The starting design was an 88-residue minibinder modelled against a pyridoxamine 5'-phosphate oxidase family protein from Marivirga. It rested the end of its first helix and the following loop on the target's strands, with later parts of the chain touching nearby.

Target: MSLIELKDNLSDVKSTMLGALNQAGNDKRSAFRYIILNTISEGIPNTRYVVLRKFKTDSQELFIFTDYRSNKIREIKENPFASVLAYDQQNKCQIKLKGKINIHHQDEIADDLWDSVEDGQESYNTKSQPGKKVDSLNDAHQMKNDYDDKYFAVLIMKVSKAEILQLKGDGHIRAFLDFESDESSYLVP

Starting binder: HSIDDPNFEEDEAAAEAAFDAMEEVLVEMDEGHTDLDLNNLGKSDPAGQAMLAAMKTIVAFYEKYGLEGEEDGEYSLEFLQSTIEEAQ

Folding the sequences together gives this model.
């Protein structure tokens, strides 16, 4: 199986890649959902798998949820430029992304996304808040089950460049996309 | 070595188990809302160690049999080698 076909032009390649990344945010079965994030700290790369939570095709923004206490937060504060590597083993397709990451923590963007975390909210909490003053008994029972977003953080990578490699028995396809200049080209595979 | 090697079926089964192990680690990461460190810290993190061990098993299989992982359902040799190199 292939994601990119020999008959596809560069506009098709771009649309297919962006669509696949968008799907990965919504589908736990997508191969592009589990991505390797590379950050730089003190001139040394650090790598980890993270989950692609959302991808906006119109703005080329990639969303990651993380714990604000994690090492990647400190690393990104030092150097906001990062790269992502993703691989679809079914389609034999690799995507590399480069861009700048903005950190969102206890701001409007993080607050808006916190509700969408649902069952995973517990993972970002280290303690409950018993004894918090409330206006009614119904509020007290409701708040007993609420998790605090104190350590919830959202990373948004603004993707500036992408490379896609499609492995094929009849000829590999490697393409480069520059979202800042709106240029694209094929590369030697 | 070649696919006619008497150990090929056993080695292929080990590689398939390693692919399954990788998927299990990533699903647990997703459900737990954690990440998976692949650097030197991965050597102390059991999930990271399992992931790297699985990748190395697959690479050893590909190299022994001259494969590049271009068949359906397999990671490419280039992807796995790059990931292992960056993790070390």
């Amino acid at each position: 199986m292939s994601l990119i076909e020999l008959k596809d032009n560069l506009s098709d390649v771009k649309s297919t890649m962006l669509g696949a990344l968008n799907q990965a945010g919504n589908d736990k079965r997508s191969a592009f959902r589990y991505i390797i994030l590379n950050t730089i700290s003190e001139g040394i790369p650090n790598t980890r798998y993270v989950v692609l939570r959302k991808f906006k095709t119109d703005s080329q923004e990639l969303f990651i949820f993380t714990d604000y206490r994690s090492n990647k937060i400190r690393e990104i504060k030092e150097n906001p430029f990062a790269s992502v590597l993703a691989y679809d083993q079914q389609n034999k397709c690799q995507i590399k992304l480069k861009g700048k990451i903005n950190i969102h923590h206890q701001d409007e963007i993080a607050d808006d996304l916190w509700d969408s975390v649902e069952d995973g909210q517990e993972s970002y909490n280290t303690k409950s808040q018993p004894g918090k003053k409330v206006d009614s008994l119904n509020d007290a029972h409701q708040m007993k089950n609420d998790y605090d977003d104190k350590y919830f953080a959202v990373l948004i990578m603004k993707v500036s460049k992408a490379e896609i490699l499609q492995l094929k028995g009849d000829g590999h396809i490697r393409a480069f996309l520059d979202f800042e200049s709106d240029e694209s080209s094929y590369l030697v595979p | 070595h070649s696919i006619d090697d008497p150990n090929f079926e056993e080695d292929e089964a080990a590689a398939e188990a390693a692919f399954d192990a990788m998927e299990e680690v990533l699903v647990e990461m997703d459900e737990g809302h954690t990440d998976l460190d692949l650097n030197n810290l991965g050597k102390s993190d059991p999930a990271g160690q399992a992931m790297l061990a699985a990748m190395k098993t697959i690479v050893a299989f590909y190299e022994k049999y001259g494969l590049e992982g271009e068949e359906d359902g397999e990671y490419s040799l280039e992807f796995l080698q790059s990931t292992i190199e960056e993790a070390q």

All structures and binding effects here were computed, and none was measured.

The binder's Leu26, Met29, Leu36 and Met51 gathered around the target's Tyr49, while binder residues 36 and 38 made backbone hydrogen bonds along that same strand. The binder's Asp30 and Asp35 paired with positive target side chains. Further off, its Glu70, Tyr75 and Phe79 touched the target's Leu167, Tyr87 and Ile36, respectively. Each trial was made on the best design so far, the incumbent, and compared with it.

The first trial was D30W, and its predicted binding fell far behind the incumbent's. Asp30, in the binder's first helix, had formed salt bridges with the target's Arg33 and Arg53, hydrogen-bonded to Tyr34, and lain against Tyr34 and Val51. With tryptophan there was no reliable pose. A bulky, neutral ring presumably could not replace a small carboxylate between arginines.

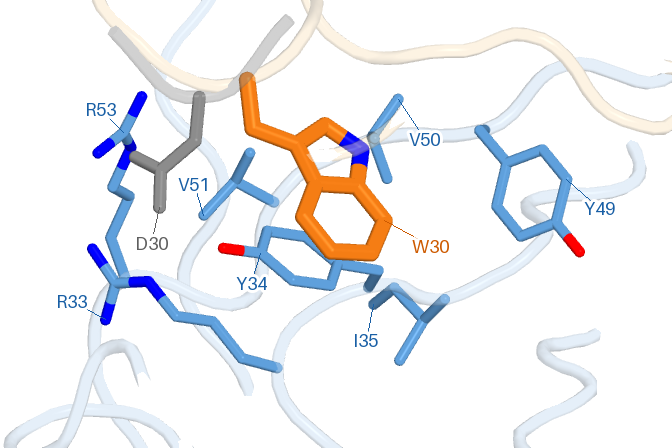
D30W on the earlier pose near target Arg33, Tyr34 and Arg53, with the old side chain gray, the new one orange and target residues blue. Throughout, dashed lines are the polar contacts of just the one model drawn; a bond that most other predictions lack is treated as absent in the text.

L36N was expected to weaken binding greatly. The binder's loop residue Leu36 had paired its backbone with the target's Tyr49 and rested its side chain on that residue, whereas the variant could not be placed with confidence. Asparagine can make the same backbone bonds, so the likely problem was a polar amide where a hydrophobic group had been.

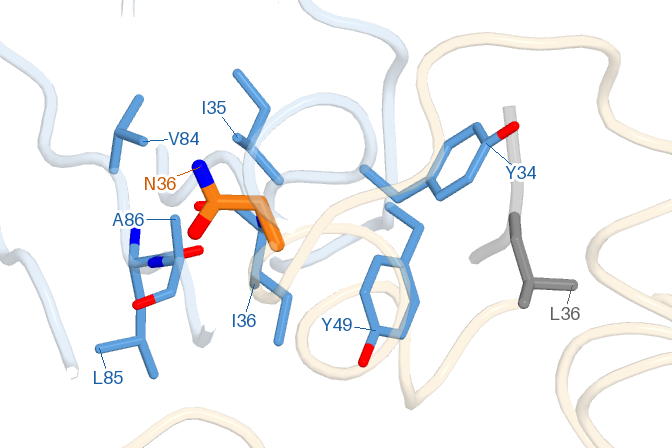
L36N on the earlier pose, with target Tyr34, Ile36 and Tyr49.

With H33Y in place, the binder was predicted to hold the target about as before. Its loop residue His33 had hydrogen-bonded to the target's Arg53 and Tyr124 and touched Gly120 and Tyr124. Tyrosine spread across Arg53, Phe65, Val117, Gly120 and Tyr124, with a backbone hydrogen bond to Tyr124. The wider packing may simply have offset the lost side-chain bonds, and histidine stayed.

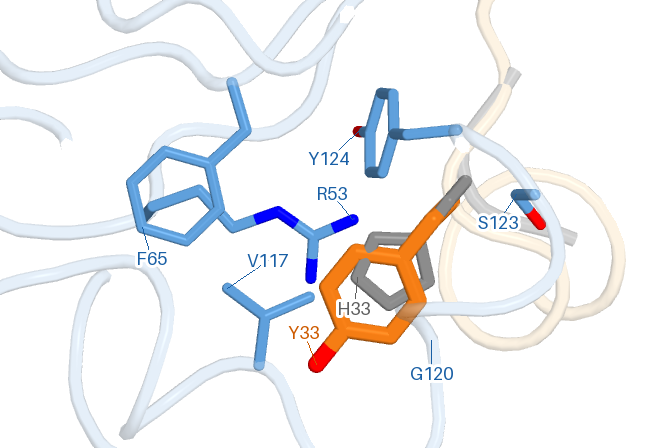
H33Y among target Arg53, Phe65, Val117, Gly120 and Tyr124.

For E71S, the computed result was tighter binding, and the variant became the incumbent. Neither glutamate nor serine at this binder loop position kept a steady contact with the target. The pose shifted, but no direct interaction explained the gain.

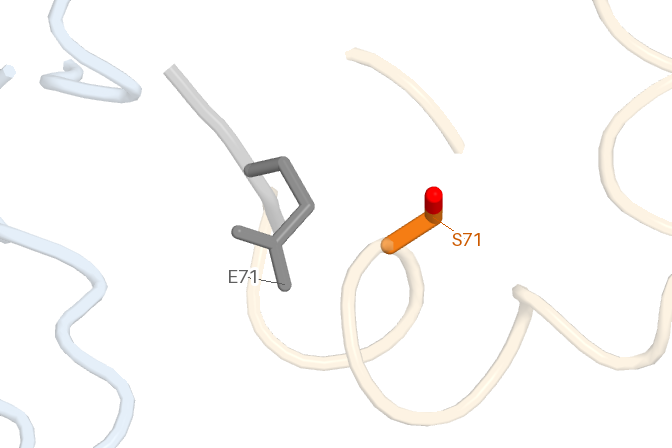
E71S, with the old binder laid onto the new pose and no target residue close enough to draw.

Relative to the incumbent, E31W made the predicted interaction much weaker. Glu31, in the binder's first helix, had only grazed the target's Lys28, yet tryptophan left no dependable pose. So faint a contact hardly accounted for the loss, though a large ring may have been hard to fit next to the binder's Asp30.

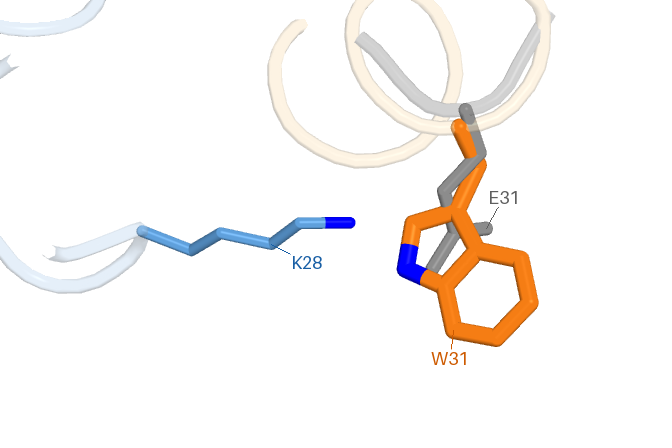
E31W beside target Lys28.

Modelled binding by the D35I variant trailed the incumbent's by a wide margin. The binder's loop residue Asp35 had lain against the target's Arg48 and formed a salt bridge with Lys72. Isoleucine gave no convincing placement, probably because it offered this positive patch neither charge nor a hydrogen-bonding side chain.

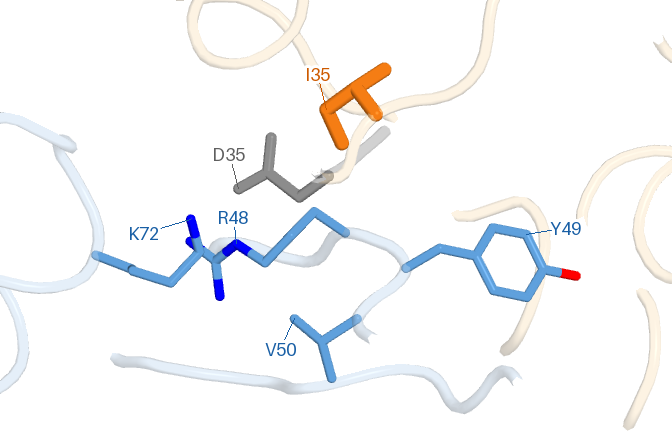
D35I with target Arg48, Tyr49, Val50 and Lys72.

T34L was expected to weaken binding sharply. Neither residue at this binder loop position touched the target consistently, but the neighbouring Asp35 lost its packing against the target's Arg48. Threonine may therefore have helped shape the loop that presented the aspartate.

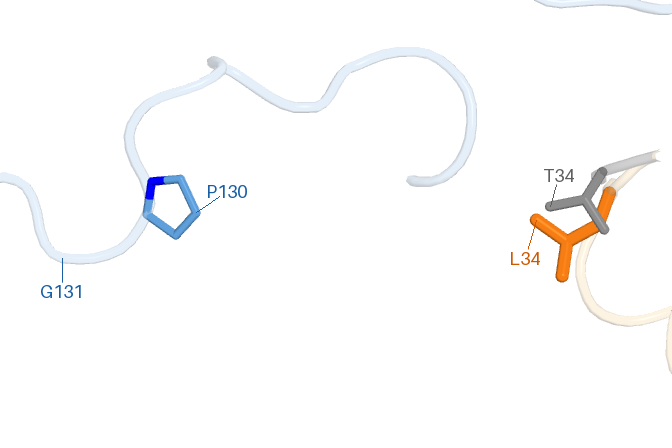
T34L near target Pro130 and Gly131.

Given E74T, the binder was predicted to bind much as it had. Glu74, in a later binder loop, had brushed the target's Tyr87, Gln94 and Leu167, and threonine brushed only Gln94. Little appeared to depend on those light contacts, and the substitution was not kept.

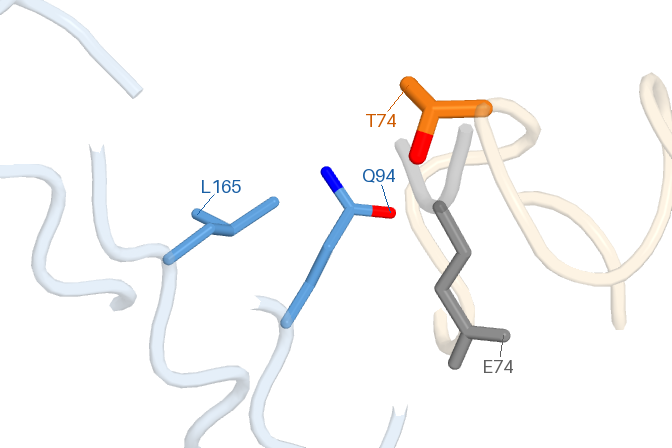
E74T near target Gln94 and Leu165, with the old binder laid onto the new pose.

The computation for N39Y gave weaker binding. The binder's loop residue Asn39 had hydrogen-bonded to the backbone of the target's Thr47, while tyrosine merely skimmed Thr47 and Asn71. The binder's His33 gained packing against the target's Arg53, but this apparently did not repay the loss of a short amide suited to an exposed strand backbone.

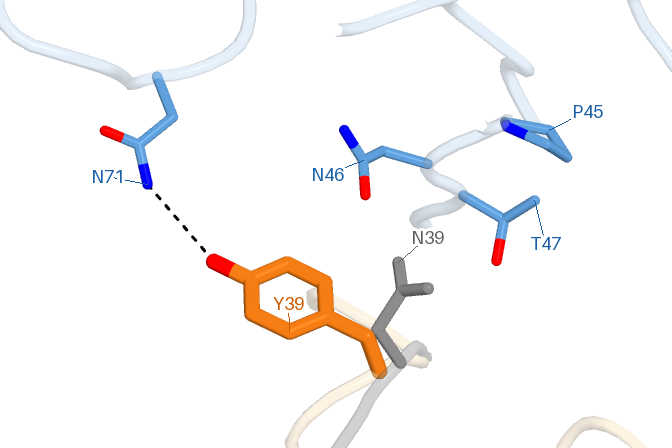
N39Y with target Pro45, Asn46, Thr47 and Asn71.

Against the incumbent, M29Y made the modelled interaction far weaker. Met29, in the binder's first helix, had nestled against the target's Tyr49 and Val50, and the tyrosine variant found no trustworthy pose. A flexible methionine can follow a tight surface that a rigid ring probably could not.

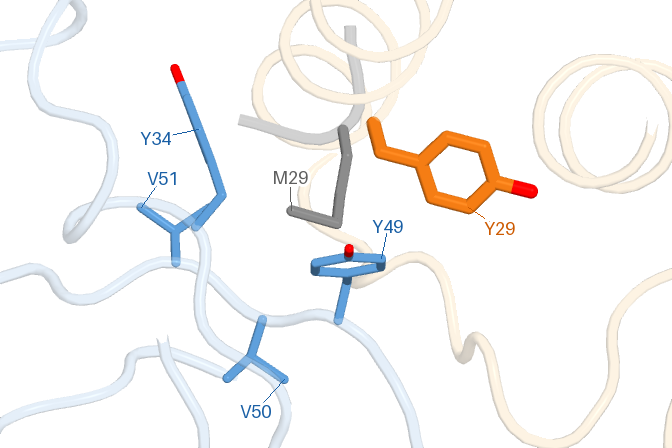
M29Y on the earlier pose, with target Tyr34, Tyr49, Val50 and Val51.

Predicted binding by the T83V variant surpassed the incumbent's, so it was carried forward. Position 83, in the binder's third helix, had no lasting target contact before or after. Replacing a hydroxyl with a methyl might have steadied the binder's own fold, but the interface offered no explanation.

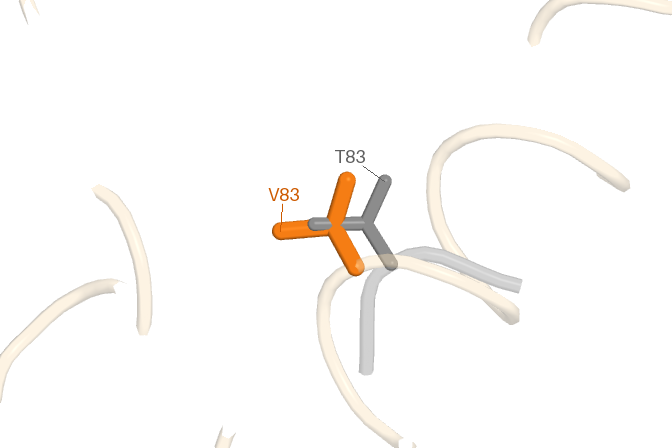
T83V, with no target residue close enough to draw.

E74P was expected to improve binding, and it joined the incumbent. By then the binder's Glu74 had no steady target contact, whereas proline settled against the target's Ile36, Leu85 and Tyr87. The binder's Tyr75 moved from the target's Leu85 to Tyr87, and its Met51 lost contact with the target's Tyr49. Proline plausibly supplied a compact nonpolar surface for this patch while stiffening the loop.

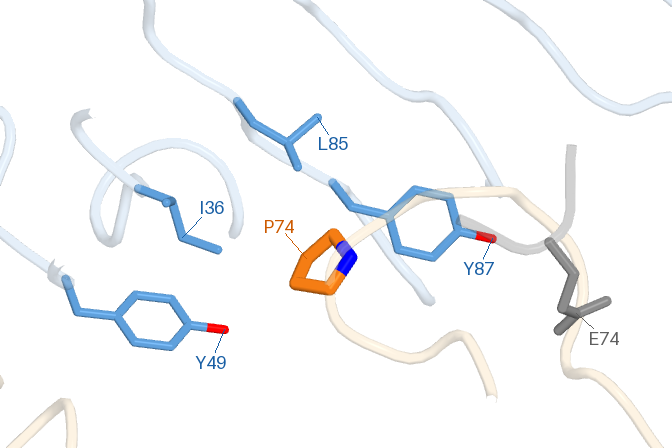
E74P with target Ile36, Tyr49, Leu85 and Tyr87, the old binder laid onto the new pose.

With G32K, L36I and S71K made together, the binder was predicted to bind more tightly, and all were kept. Lys32, at the end of the binder's first helix, preserved glycine's backbone hydrogen bond to the target's Ser123. The binder's Ile36 retained leucine's backbone pairing and packing with the target's Tyr49. Its Ser71 had been lightly touching the target's Tyr87, Gln94 and Leu167, while lysine reached only Gln94.

Elsewhere, the binder's Met51 regained the target's Tyr49, and its Glu70 came to rest on the target's Leu167. No single substitution could be credited, although position 36 evidently accepted another aliphatic side chain.

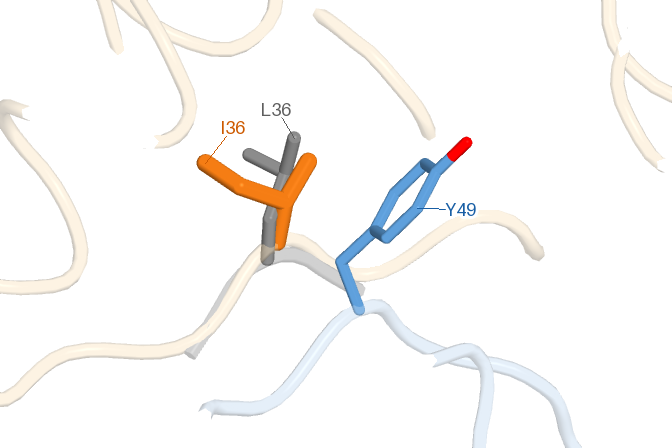
L36I beside target Tyr49.

For P74I, computed binding was weaker. Isoleucine covered the same target residues as proline, Ile36, Leu85 and Tyr87, and added a backbone hydrogen bond to Gln94. However, the binder's Ile36 lost its packing on the target's Tyr49. This suggested that hydrophobicity alone was insufficient at position 74, and that proline's shape or rigidity helped seat the rest of the binder.

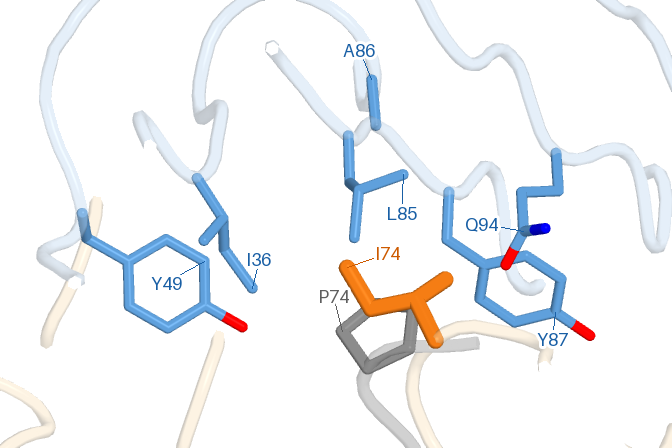
P74I with target Ile36, Leu85, Tyr87 and Gln94.

Relative to the incumbent, K71E left the predicted interaction neither stronger nor weaker, and lysine stayed. The binder's Lys71 had just reached the target's Gln94, and glutamate glanced off Gln94 and Leu165. Since this restored the starting residue at no clear cost, the earlier gain from serine was unlikely to reflect a simple dislike of negative charge here.

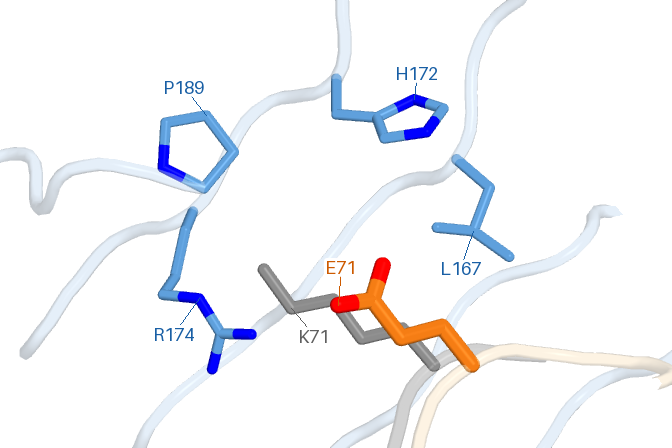
K71E near target Leu167, His172, Arg174 and Pro189.

Modelled binding by the E86K variant resembled the incumbent's. Neither side chain at this position in the binder's third helix held a target contact, which fitted the indifference to charge. The binder's Asn39 gained a hydrogen bond to the target's Asn46, but the substitution was not retained.

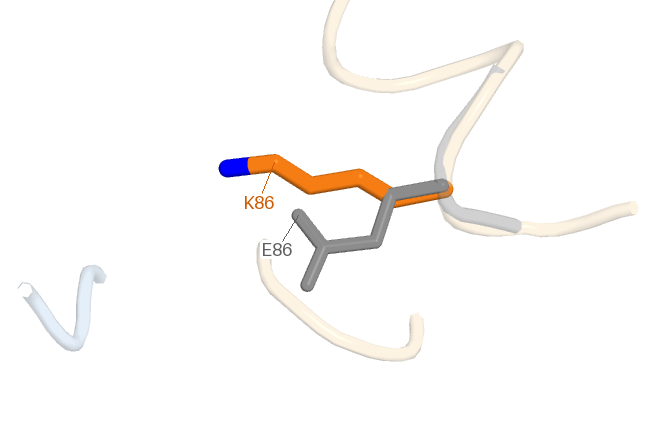
E86K, with no target residue close enough to draw.

V27I was expected to leave binding as it was. Both valine and isoleucine, in the binder's first helix, leaned on the target's Tyr34. The extra carbon seemed to add nothing useful, so valine remained.

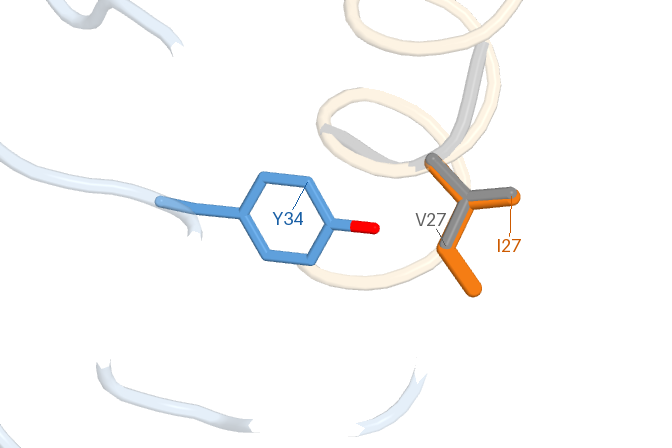
V27I beside target Tyr34.

The best design overall was the one produced by the combined trial, differing from the start by G32K, L36I, E71K, E74P and T83V. Its predicted binding was far better than the starting design's, and its interface was modelled with confidence.

Final binder: HSIDDPNFEEDEAAAEAAFDAMEEVLVEMDEKHTDIDLNNLGKSDPAGQAMLAAMKTIVAFYEKYGLEGEKDGPYSLEFLQSVIEEAQ

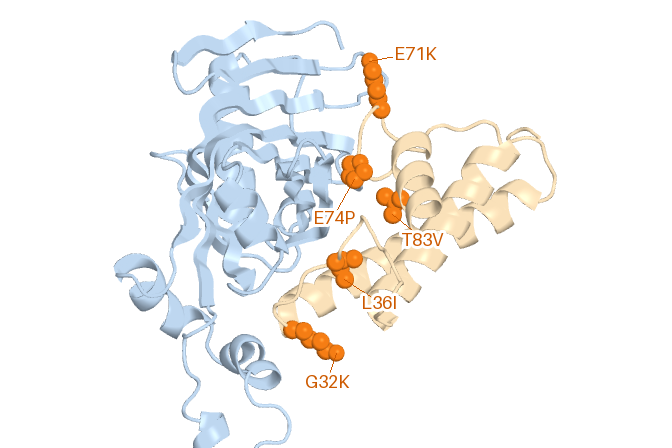
The final complex, with the target pale blue, the binder pale orange and side chains that differ from the start as orange spheres.

For this target, the predictions favored a hydrophobic cluster around its Tyr49, flanked by acidic binder residues. The cluster suited flexible methionine at binder position 29 and leucine or isoleucine at 36. The binder's Leu26, Leu38 and Met51 also contributed contacts but were never varied. Aspartate was favored at binder position 30, facing the target's Arg33 and Arg53, and at 35, facing its Arg48 and Lys72.

The predictions also favored preserving the binder loop that paired with the target's Thr47 and Tyr49, including the binder's Thr34 and Asn39. A further patch, the target's Ile36, Leu85 and Tyr87, was best served by proline at binder position 74. Beside it, the binder's Glu70 ended up hydrogen-bonded to the target's Tyr87 and salt-bridged to Lys92, though that residue went untested. Valine was preferred at binder position 83, away from the interface, and there was latitude at 27, 33, 71 and 86.

The substitutions to avoid, by these predictions, were bulky aromatics at binder positions 29, 30, 31 and 39, a polar amide at 36, large aliphatic side chains at 34 and 35, and isoleucine in place of the binder's Pro74.